# Nanobody design against an Oscillospiraceae nucleotidyltransferase domain-containing protein

Target sequence: MKELDFIRDQIVRIADPTRIYLFGSYARGTQRPESDFDICIVARTENKRRLLTELYFLVEAEHPIDFLLYTPEEWEACLADELSFASQLSREGVLLYG

Starting nanobody, numbered sequentially along the chain: QVQLQESGGGLVQAGGSLRLSCAASGSGYTIIVTGWYRQAPGKQRELVAAIFRGGGTDYANSVKGRFTISRDNAANTVYLQMNSLKPEDTAVYYCNVEAFDADGTGLFYWGQGTQVTVSS

Here is the predicted structure of the unmutated complex.
């Protein structure tokens, strides 16, 4: 999907992530016309609030985007619990980058 | 450490509504995701809804349009508003948080569960 490639490339430039996933209704194919993109980003940062603010400000898309941000350390810790949201995301999400 | 207090379950007739609450207490943590999960007898525990630190939400297909997850930051409480309840929604509902302290140590807590029973 060309829009997702454009979104991915912008996130890579802004956040230098280790991984990007699409999740939620778009990943499951159950989206409605008003649905936001749900994008999970794994990226190293010393200030998650600032990085999220930059992502919301700078990333251009035709649909609104909800960002979920983990550091690599947080991501790996969450994956240790098979029932965590991150673990479900890693199994069911669409890997866009990494 | 994070401590969770769940409430709001009970018995309701089909078509009715319930509101579940998950109050988190403690300090020194950042919660990234709060999720509601449910487990019916003989079935695996499944995600029902989640709310992210940034405000985004995700819902299971079976509840989308009927359930709404929300957060009251002043009360440090996450709610699951359940409307148009069906007998198939009968389950024990669990709250779970993904939280981290300043050192990045993961703190994963599950509530004890609250029973929701929807009668026909």
């Amino acid at each position: 999907m060309k829009e997702l490639d454009f979104i991915r490339d912008q996130i890579v430039r802004i956040a230098d992530p280790t991984r990007i996933y699409l999740f939620g209704s778009y990943a499951r194919g159950t989206q409605r016309p008003e649905s936001d993109f749900d994008i999970c980003i794994v990226a190293r940062t010393e200030n998650k609030r600032r990085l999220l603010t930059e992502l919301y400000f700078l990333v251009e898309a035709e649909h609104p985007i909800d960002f979920l941000l983990y550091t690599p350390e947080e991501w790996e810790a969450c994956l240790a619990d098979e029932l965590s949201f991150a673990s479900q995301l890693s199994r069911e999400g669409v890997l866009l980058y990494g | 450490q994070v401590q969770l207090q769940e409430s709001g379950g009970g018995l309701v007739q089909a078509g009715g509504s319930l509101r579940l609450s998950c109050a988190a207490s403690g300090s020194g943590y950042t919660i990234i995701v709060t999720g509601w999960y449910r487990q019916a007898p003989g079935k695996q525990r499944e995600l029902v809804a989640a709310i992210f630190r940034g405000g985004g939400t995700d819902y299971a297909n079976s509840v989308k349009g009927r359930f709404t997850i929300s957060r009251d930051n002043a009360a440090n409480t996450v709610y699951l508003q359940m409307n148009s309840l069906k007998p198939e929604d009968t389950a024990v509902y669990y709250c779970n948080v993904e939280a981290f302290d300043a050192d990045g140590t993961g703190l994963f807590y599950w509530g004890q569960g609250t029973q929701v029973t929807v009668s026909s």

All structures and binding outcomes here were computed, and none was checked by experiment.

## Round 1: D58T and F100H

The nanobody's Asp58, in CDR2, formed a salt bridge with target Arg28 while lying near the like-charged Asp38. Its Phe100, in CDR3, rested against Glu74, Ala77 and Cys78 of a target helix. Swapping them for threonine and histidine was predicted to impair binding severely. No reliable complex emerged, and either the lost charge or the altered ring could have been responsible.

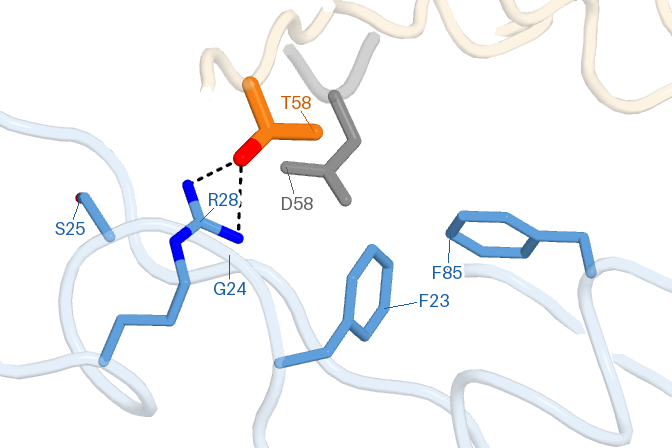
D58T near target Phe23, Arg28 and Phe85, with the old side chain in gray, the new one in orange and target residues in blue. These views use one predicted model apiece and draw its polar contacts as dashes; the text follows the consensus of the predictions, so the two can differ.

## Round 2: D58L and F100L

Leucine replaced both the Arg28 partner, Asp58, and the helix-facing Phe100. The variant came out far behind in the prediction, with no dependable placement on the target. Leucine cannot pair with arginine, which may have contributed.

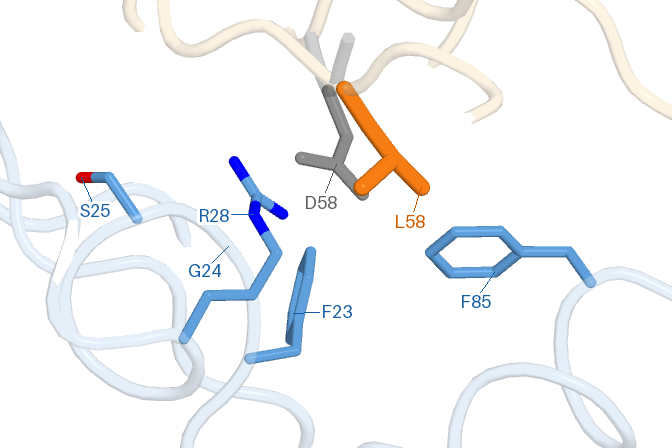
D58L beside target Phe23, Arg28 and Phe85.

## Round 3: F52A and E98D

Phe52 in CDR2 lay against target Phe23, Leu68 and Phe85. Glu98 in CDR3 touched Cys78 and Phe85, and hydrogen-bonded to Tyr70 and the backbone of Phe85 and Ala86. With both side chains shortened, the design was much less likely to bind, by the model. Its position became uncertain, perhaps because this parent sequence could not spare both the ring and glutamate's reach.

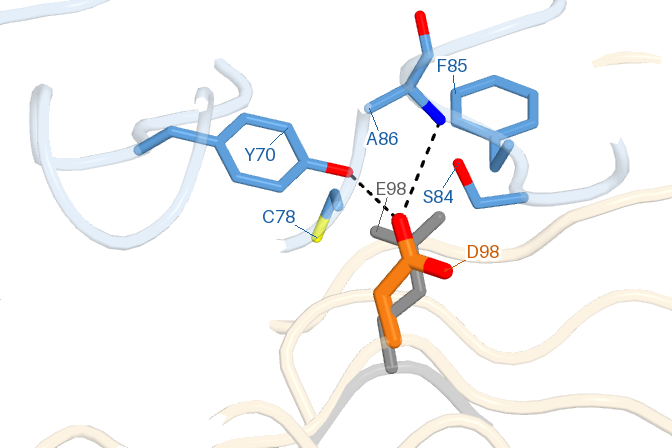
E98D among target Tyr70, Phe85 and Ala86.

## Round 4: D58E and E98M

Asp58, paired with target Arg28, was lengthened to glutamate, and Glu98, bonded to Tyr70 and the target backbone, became methionine. The modelled interface deteriorated sharply, leaving no trustworthy arrangement. Position 58 kept its charge, so its extra length or the missing carboxylate at 98 was the likelier problem.

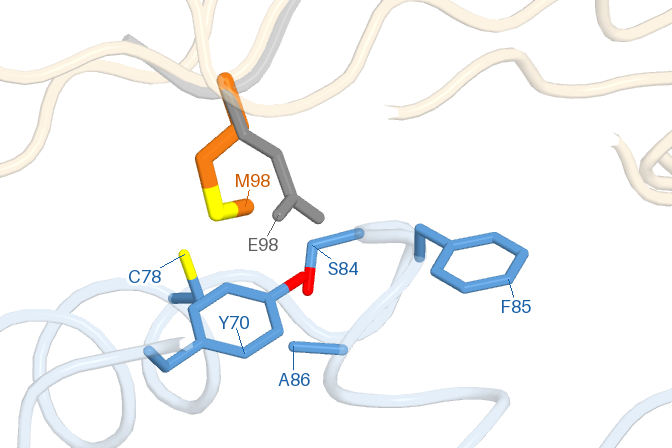
E98M near target Tyr70, Phe85 and Ala86, with the variant laid onto the earlier design's pose.

## Round 5: E98L and F100Y

Leucine took over from Glu98, the hydrogen-bond partner of target Tyr70, Phe85 and Ala86, while Phe100 gained a hydroxyl beside Glu74, Ala77 and Cys78. The pair was predicted to be very harmful, and the model could not settle on a complex. A leucine side chain makes no hydrogen bonds, a plausible cause, though the tyrosine could not be cleared.

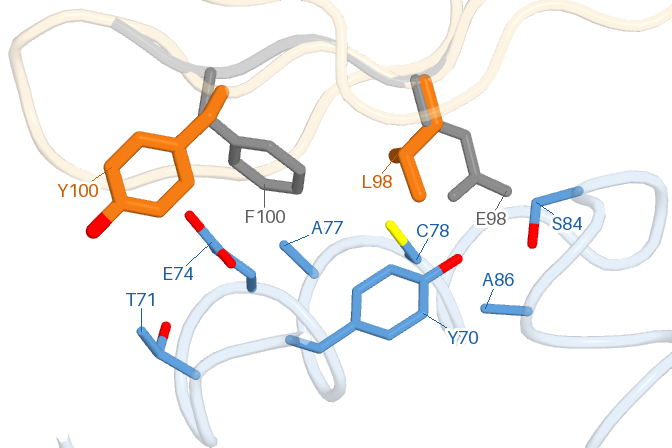
E98L and F100Y near target Tyr70, Glu74 and Cys78, superimposed on the earlier design's pose.

## Round 6: F100T and F108V

Two CDR3 rings gave way to small branched side chains. Both had leaned on target Ala77 and Cys78, and Phe100 also on Glu74. The modelled interface improved greatly, and this variant became the parent sequence.

Thr100 touched Glu74 and hydrogen-bonded to it, while Val108 nestled against Cys78, Asp81 and Ser84. The nanobody's framework Trp110 also gained a hydrogen bond to Asp81. Smaller residues probably let CDR3 fit this partly acidic surface better, although the credit could not be divided between the swaps.

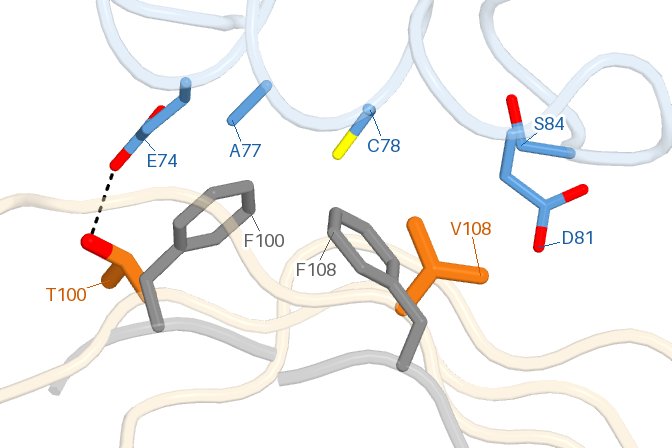
F108V and F100T against target Glu74, Cys78, Asp81 and Ser84.

## Round 7: V33T and D58P

Val33 in CDR1, which touched target Phe85, became the similarly shaped but polar threonine, and proline replaced the salt-bridging Asp58. This design fell far behind the parent sequence in the prediction and found no convincing position. Proline removes the charge facing Arg28 and restricts the backbone, making it the more natural suspect.

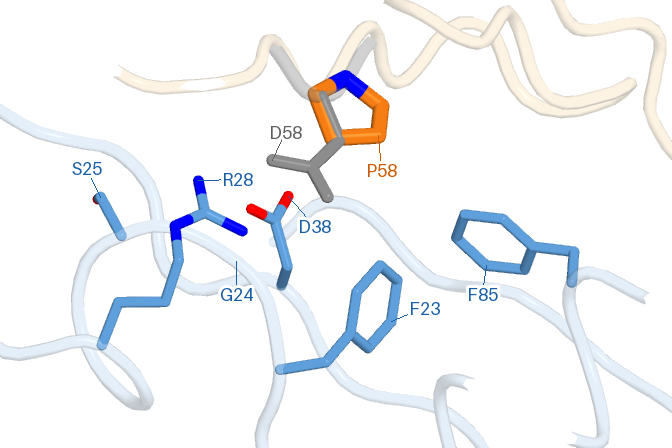
D58P near target Arg28, Asp38 and Phe85, overlaid on the earlier design's pose.

## Round 8: D101S and A102E

These swaps moved a negative charge one step along CDR3, where neither Asp101 nor Ala102 had a persistent target contact. They were predicted to improve binding and were carried forward. Ser101 and Glu102 made no lasting contact either, so the contacts did not explain the gain.

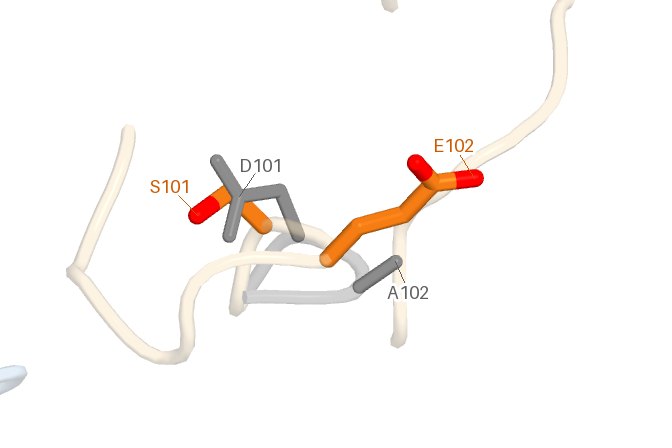
D101S and A102E, with no target residue close enough to be drawn.

## Round 9: F52W and T57N

In CDR2, Phe52, which had started out against target Phe23, Leu68 and Phe85, was enlarged to tryptophan. Thr57, which only grazed Asp38 and Asp66, became asparagine. Binding was predicted to suffer badly, and no credible complex formed. The larger ring may have been too bulky for the site, but an effect of Asn57 remained possible.

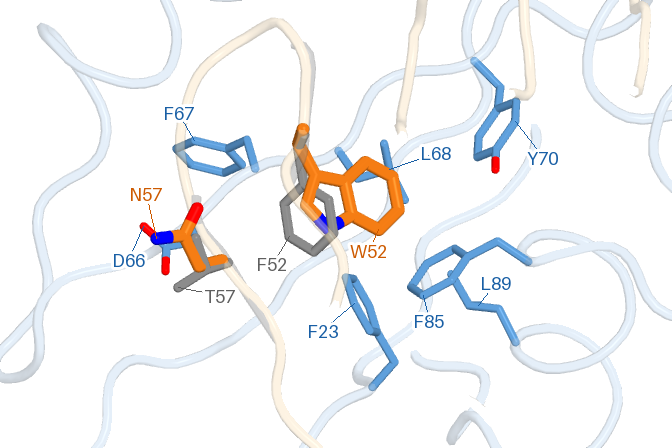
F52W and T57N near target Phe23, Asp66, Leu68 and Phe85, laid onto the earlier design's pose.

## Round 10: G54S and T100F

Gly54, lightly touching target Leu52 and Tyr56, became serine, and Thr100, hydrogen-bonded to Glu74, reverted to phenylalanine. By the model, the result was far less likely to bind. Ser54 merely brushed Tyr56 and Phe67, and the nanobody's Val33 picked up Leu68. Phe100 still touched Glu74 but without the hydrogen bond, which suggested that threonine's hydroxyl mattered, though the serine may have shared the blame.

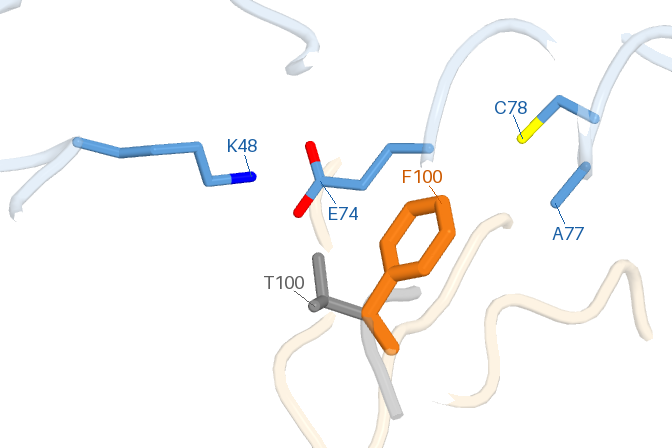
T100F beside target Glu74, Ala77 and Cys78.

## Round 11: D58A and E98V

Small nonpolar residues replaced Asp58, which bridged to target Arg28, and Glu98, which bonded to Tyr70 and the Phe85–Ala86 backbone. The prediction put the variant well behind, without a clear binding position. Losing polar anchors in two loops at once probably left too little to orient the nanobody.

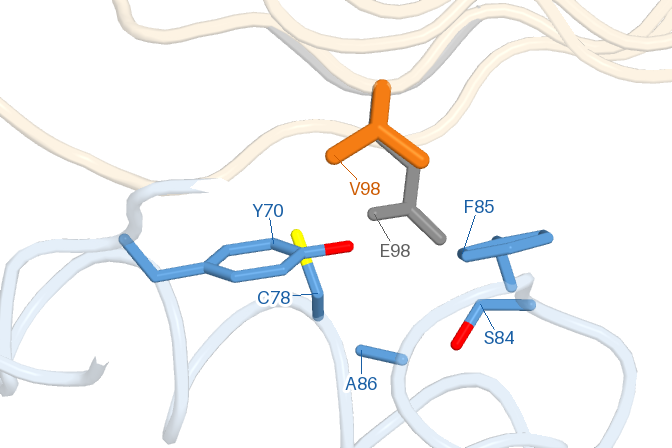
E98V near target Tyr70, Phe85 and Ala86, superimposed on the earlier design's pose.

## Round 12: R53S and G54P

Arg53 in CDR2 had no stable target contact, and Gly54 only skimmed target Leu52 and Tyr56. Changing them to serine and proline was predicted to be helpful, giving a new parent sequence.

Ser53 lightly touched Tyr56, Asp66 and Phe67, and Pro54 grazed Asp66. The nanobody's Phe52 left Phe85 and gained Asp38 and Phe67 on the target's strands. Proline may have steadied the loop in a useful shape. Removing arginine may also have eased repulsion, since it lay near target Lys48 and Arg49 in the starting design.

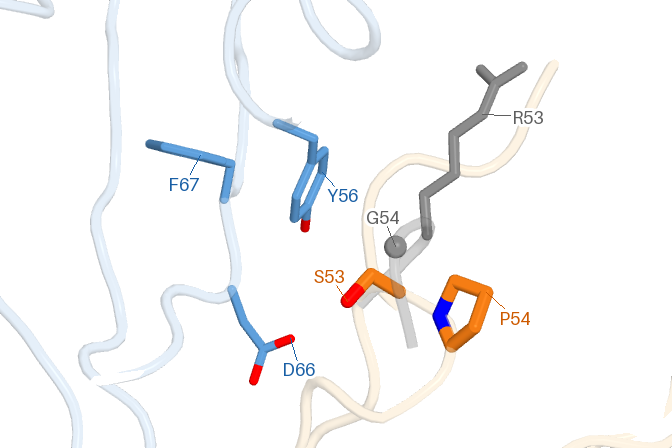
R53S and G54P near target Tyr56, Asp66 and Phe67, with the old binder laid onto the new pose.

## Round 13: S53P and D58K

Ser53, in light contact with target Tyr56, Asp66 and Phe67, became proline, and the charge facing Arg28 was reversed at position 58. The modelled interface deteriorated markedly.

Lys58 touched Phe23 and formed a salt bridge with Asp38 instead. Pro53 only brushed Phe67, while its neighbor Pro54 gained Tyr56. However, the nanobody's Tyr59 lost its backbone hydrogen bond to Arg28, and Phe52 lost Asp38. The new bridge apparently could not replace the Arg28 attachment, though two consecutive prolines may also have strained CDR2.

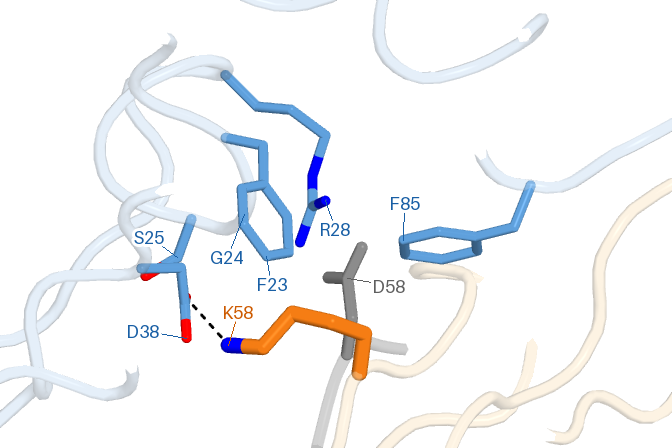
D58K among target Phe23, Arg28 and Asp38.

## Round 14: V33T and Y59W

Val33, against target Phe85, became threonine, and Tyr59, whose backbone bonded to Arg28, became tryptophan. The swaps were predicted to be harmless but no real gain, so the parent sequence stayed.

Thr33 touched Leu68 and Phe85, and the nanobody's Asp58 and Glu98 added packing on Phe85 and Tyr70, respectively. Trp59 kept the Arg28 bond, as suits a contact made through the backbone. The tolerance of Thr33 here pointed toward D58P as the trouble in round 7.

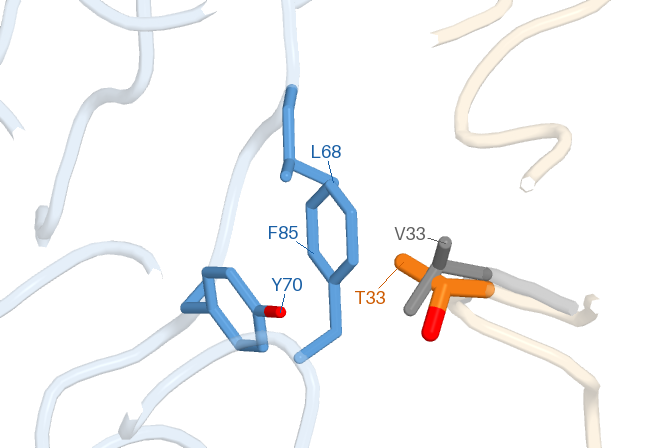
V33T beside target Leu68, Tyr70 and Phe85.

## Round 15: G56A and D58P

Gly56 in CDR2, which just reached target Asp66, gained a methyl group, and proline replaced the Arg28 partner Asp58. Together they were predicted to impair binding strongly.

The nanobody shifted. Ala56 met Asp66 and made a backbone-to-backbone hydrogen bond with Phe67, while Pro58 lay on Leu68 and Phe85. The nanobody's Phe52 traded Phe23 and Asp38 for Tyr70 and Phe85, Pro54 reached Lys48, and Val33 lost Phe85. The new contacts seemingly could not offset the lost salt bridge and the displacement.

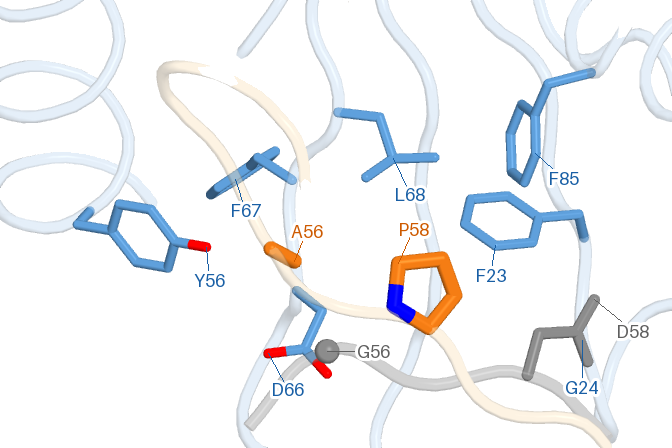
D58P and G56A near target Asp66, Phe67, Leu68 and Phe85.

## Round 16: D58N and N96Y

Asp58, paired with target Arg28, became its neutral counterpart, and Asn96 in CDR3, scarcely touching Phe85, became tyrosine. The variant came out behind in the prediction, though less drastically than the others altered at 58.

Asn58 hydrogen-bonded to Arg28 and touched Phe85. Tyr96 lay against Ser84 and Phe85 and bonded to the latter's backbone. The nanobody's Val33 gained Leu68 and Glu98 added packing on Tyr70, but Val108 lost Ser84. A neutral bond to Arg28 may have only partly replaced the salt bridge, or tyrosine may have crowded Val108.

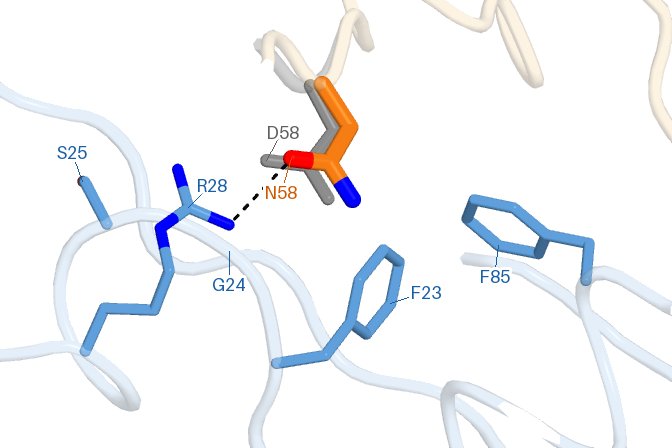
D58N near target Phe23, Arg28 and Phe85.

## Round 17: F52A and E98D

The swaps of round 3 were applied to the current parent sequence. Here Phe52 touched target Phe23, Asp38, Asp66, Phe67 and Leu68. Glu98 lay on Cys78 and Phe85 and bonded to Tyr70, Ser84 and the Phe85–Ala86 backbone. Predicted binding was about unchanged, and the swaps were not kept.

Ala52 only grazed Phe67 and Leu68. Asp98 retained the bonds to Tyr70 and Ala86 but not those to Ser84 and Phe85. The nanobody's Pro54 gained target Leu52, while its Tyr37 lost a bond to the Phe85 backbone. The swaps accumulated since round 3 had probably made the interface more forgiving.

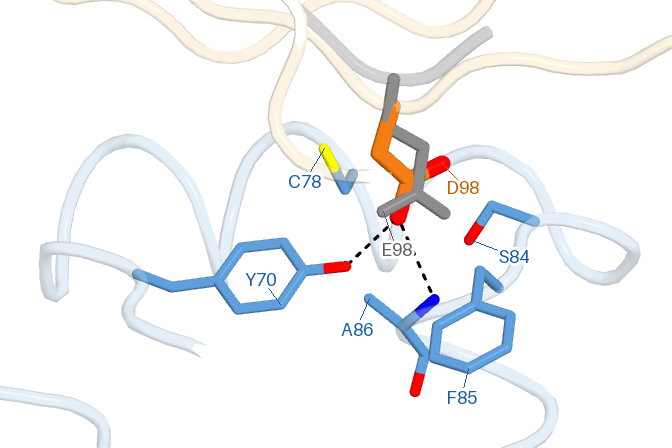
E98D among target Tyr70, Ser84, Phe85 and Ala86.

## The resulting design

The best design came from round 12 and carried R53S, G54P, F100T, D101S, A102E and F108V. Its complex was modelled with confidence, and it was predicted to bind far better than the starting nanobody.

Final sequence: QVQLQESGGGLVQAGGSLRLSCAASGSGYTIIVTGWYRQAPGKQRELVAAIFSPGGTDYANSVKGRFTISRDNAANTVYLQMNSLKPEDTAVYYCNVEATSEDGTGLVYWGQGTQVTVSS

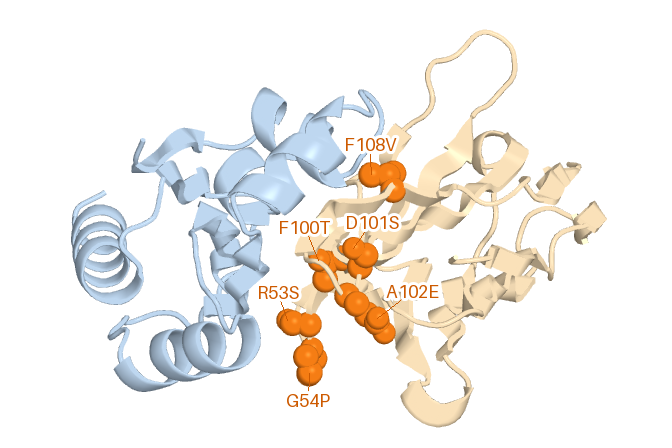
The whole final complex, with the target in pale blue, the nanobody in pale orange and side chains that differ from the start as orange spheres.

## What the predictions favored

The predictions favored two acidic anchors on the nanobody: Asp58 facing target Arg28, supported by the Tyr59 backbone, and a carboxylate at 98 facing Tyr70 and the backbone around Ala86. Between them, Val33, Leu47 and Ala50 covered target Phe85, while Ile32 rested on Tyr70 and Glu74. Along the target's Glu74–Ser84 stretch, small side chains were preferred to rings, with polar Thr100 at Glu74 and Val108 at Cys78, Asp81 and Ser84.

Ser53 with Pro54 suited CDR2, and Ser101 with Glu102 helped without steady target contact. Phe52 packed widely, yet alanine was tolerated there alongside Asp98 in the improved design.

The changes to avoid, by the model, were any replacement of Asp58, a nonpolar residue at 98, tryptophan at 52 and a return to phenylalanine at 100. Each was tried only alongside another swap, so the repeated losses at 58 and 98 gave the firmest guidance.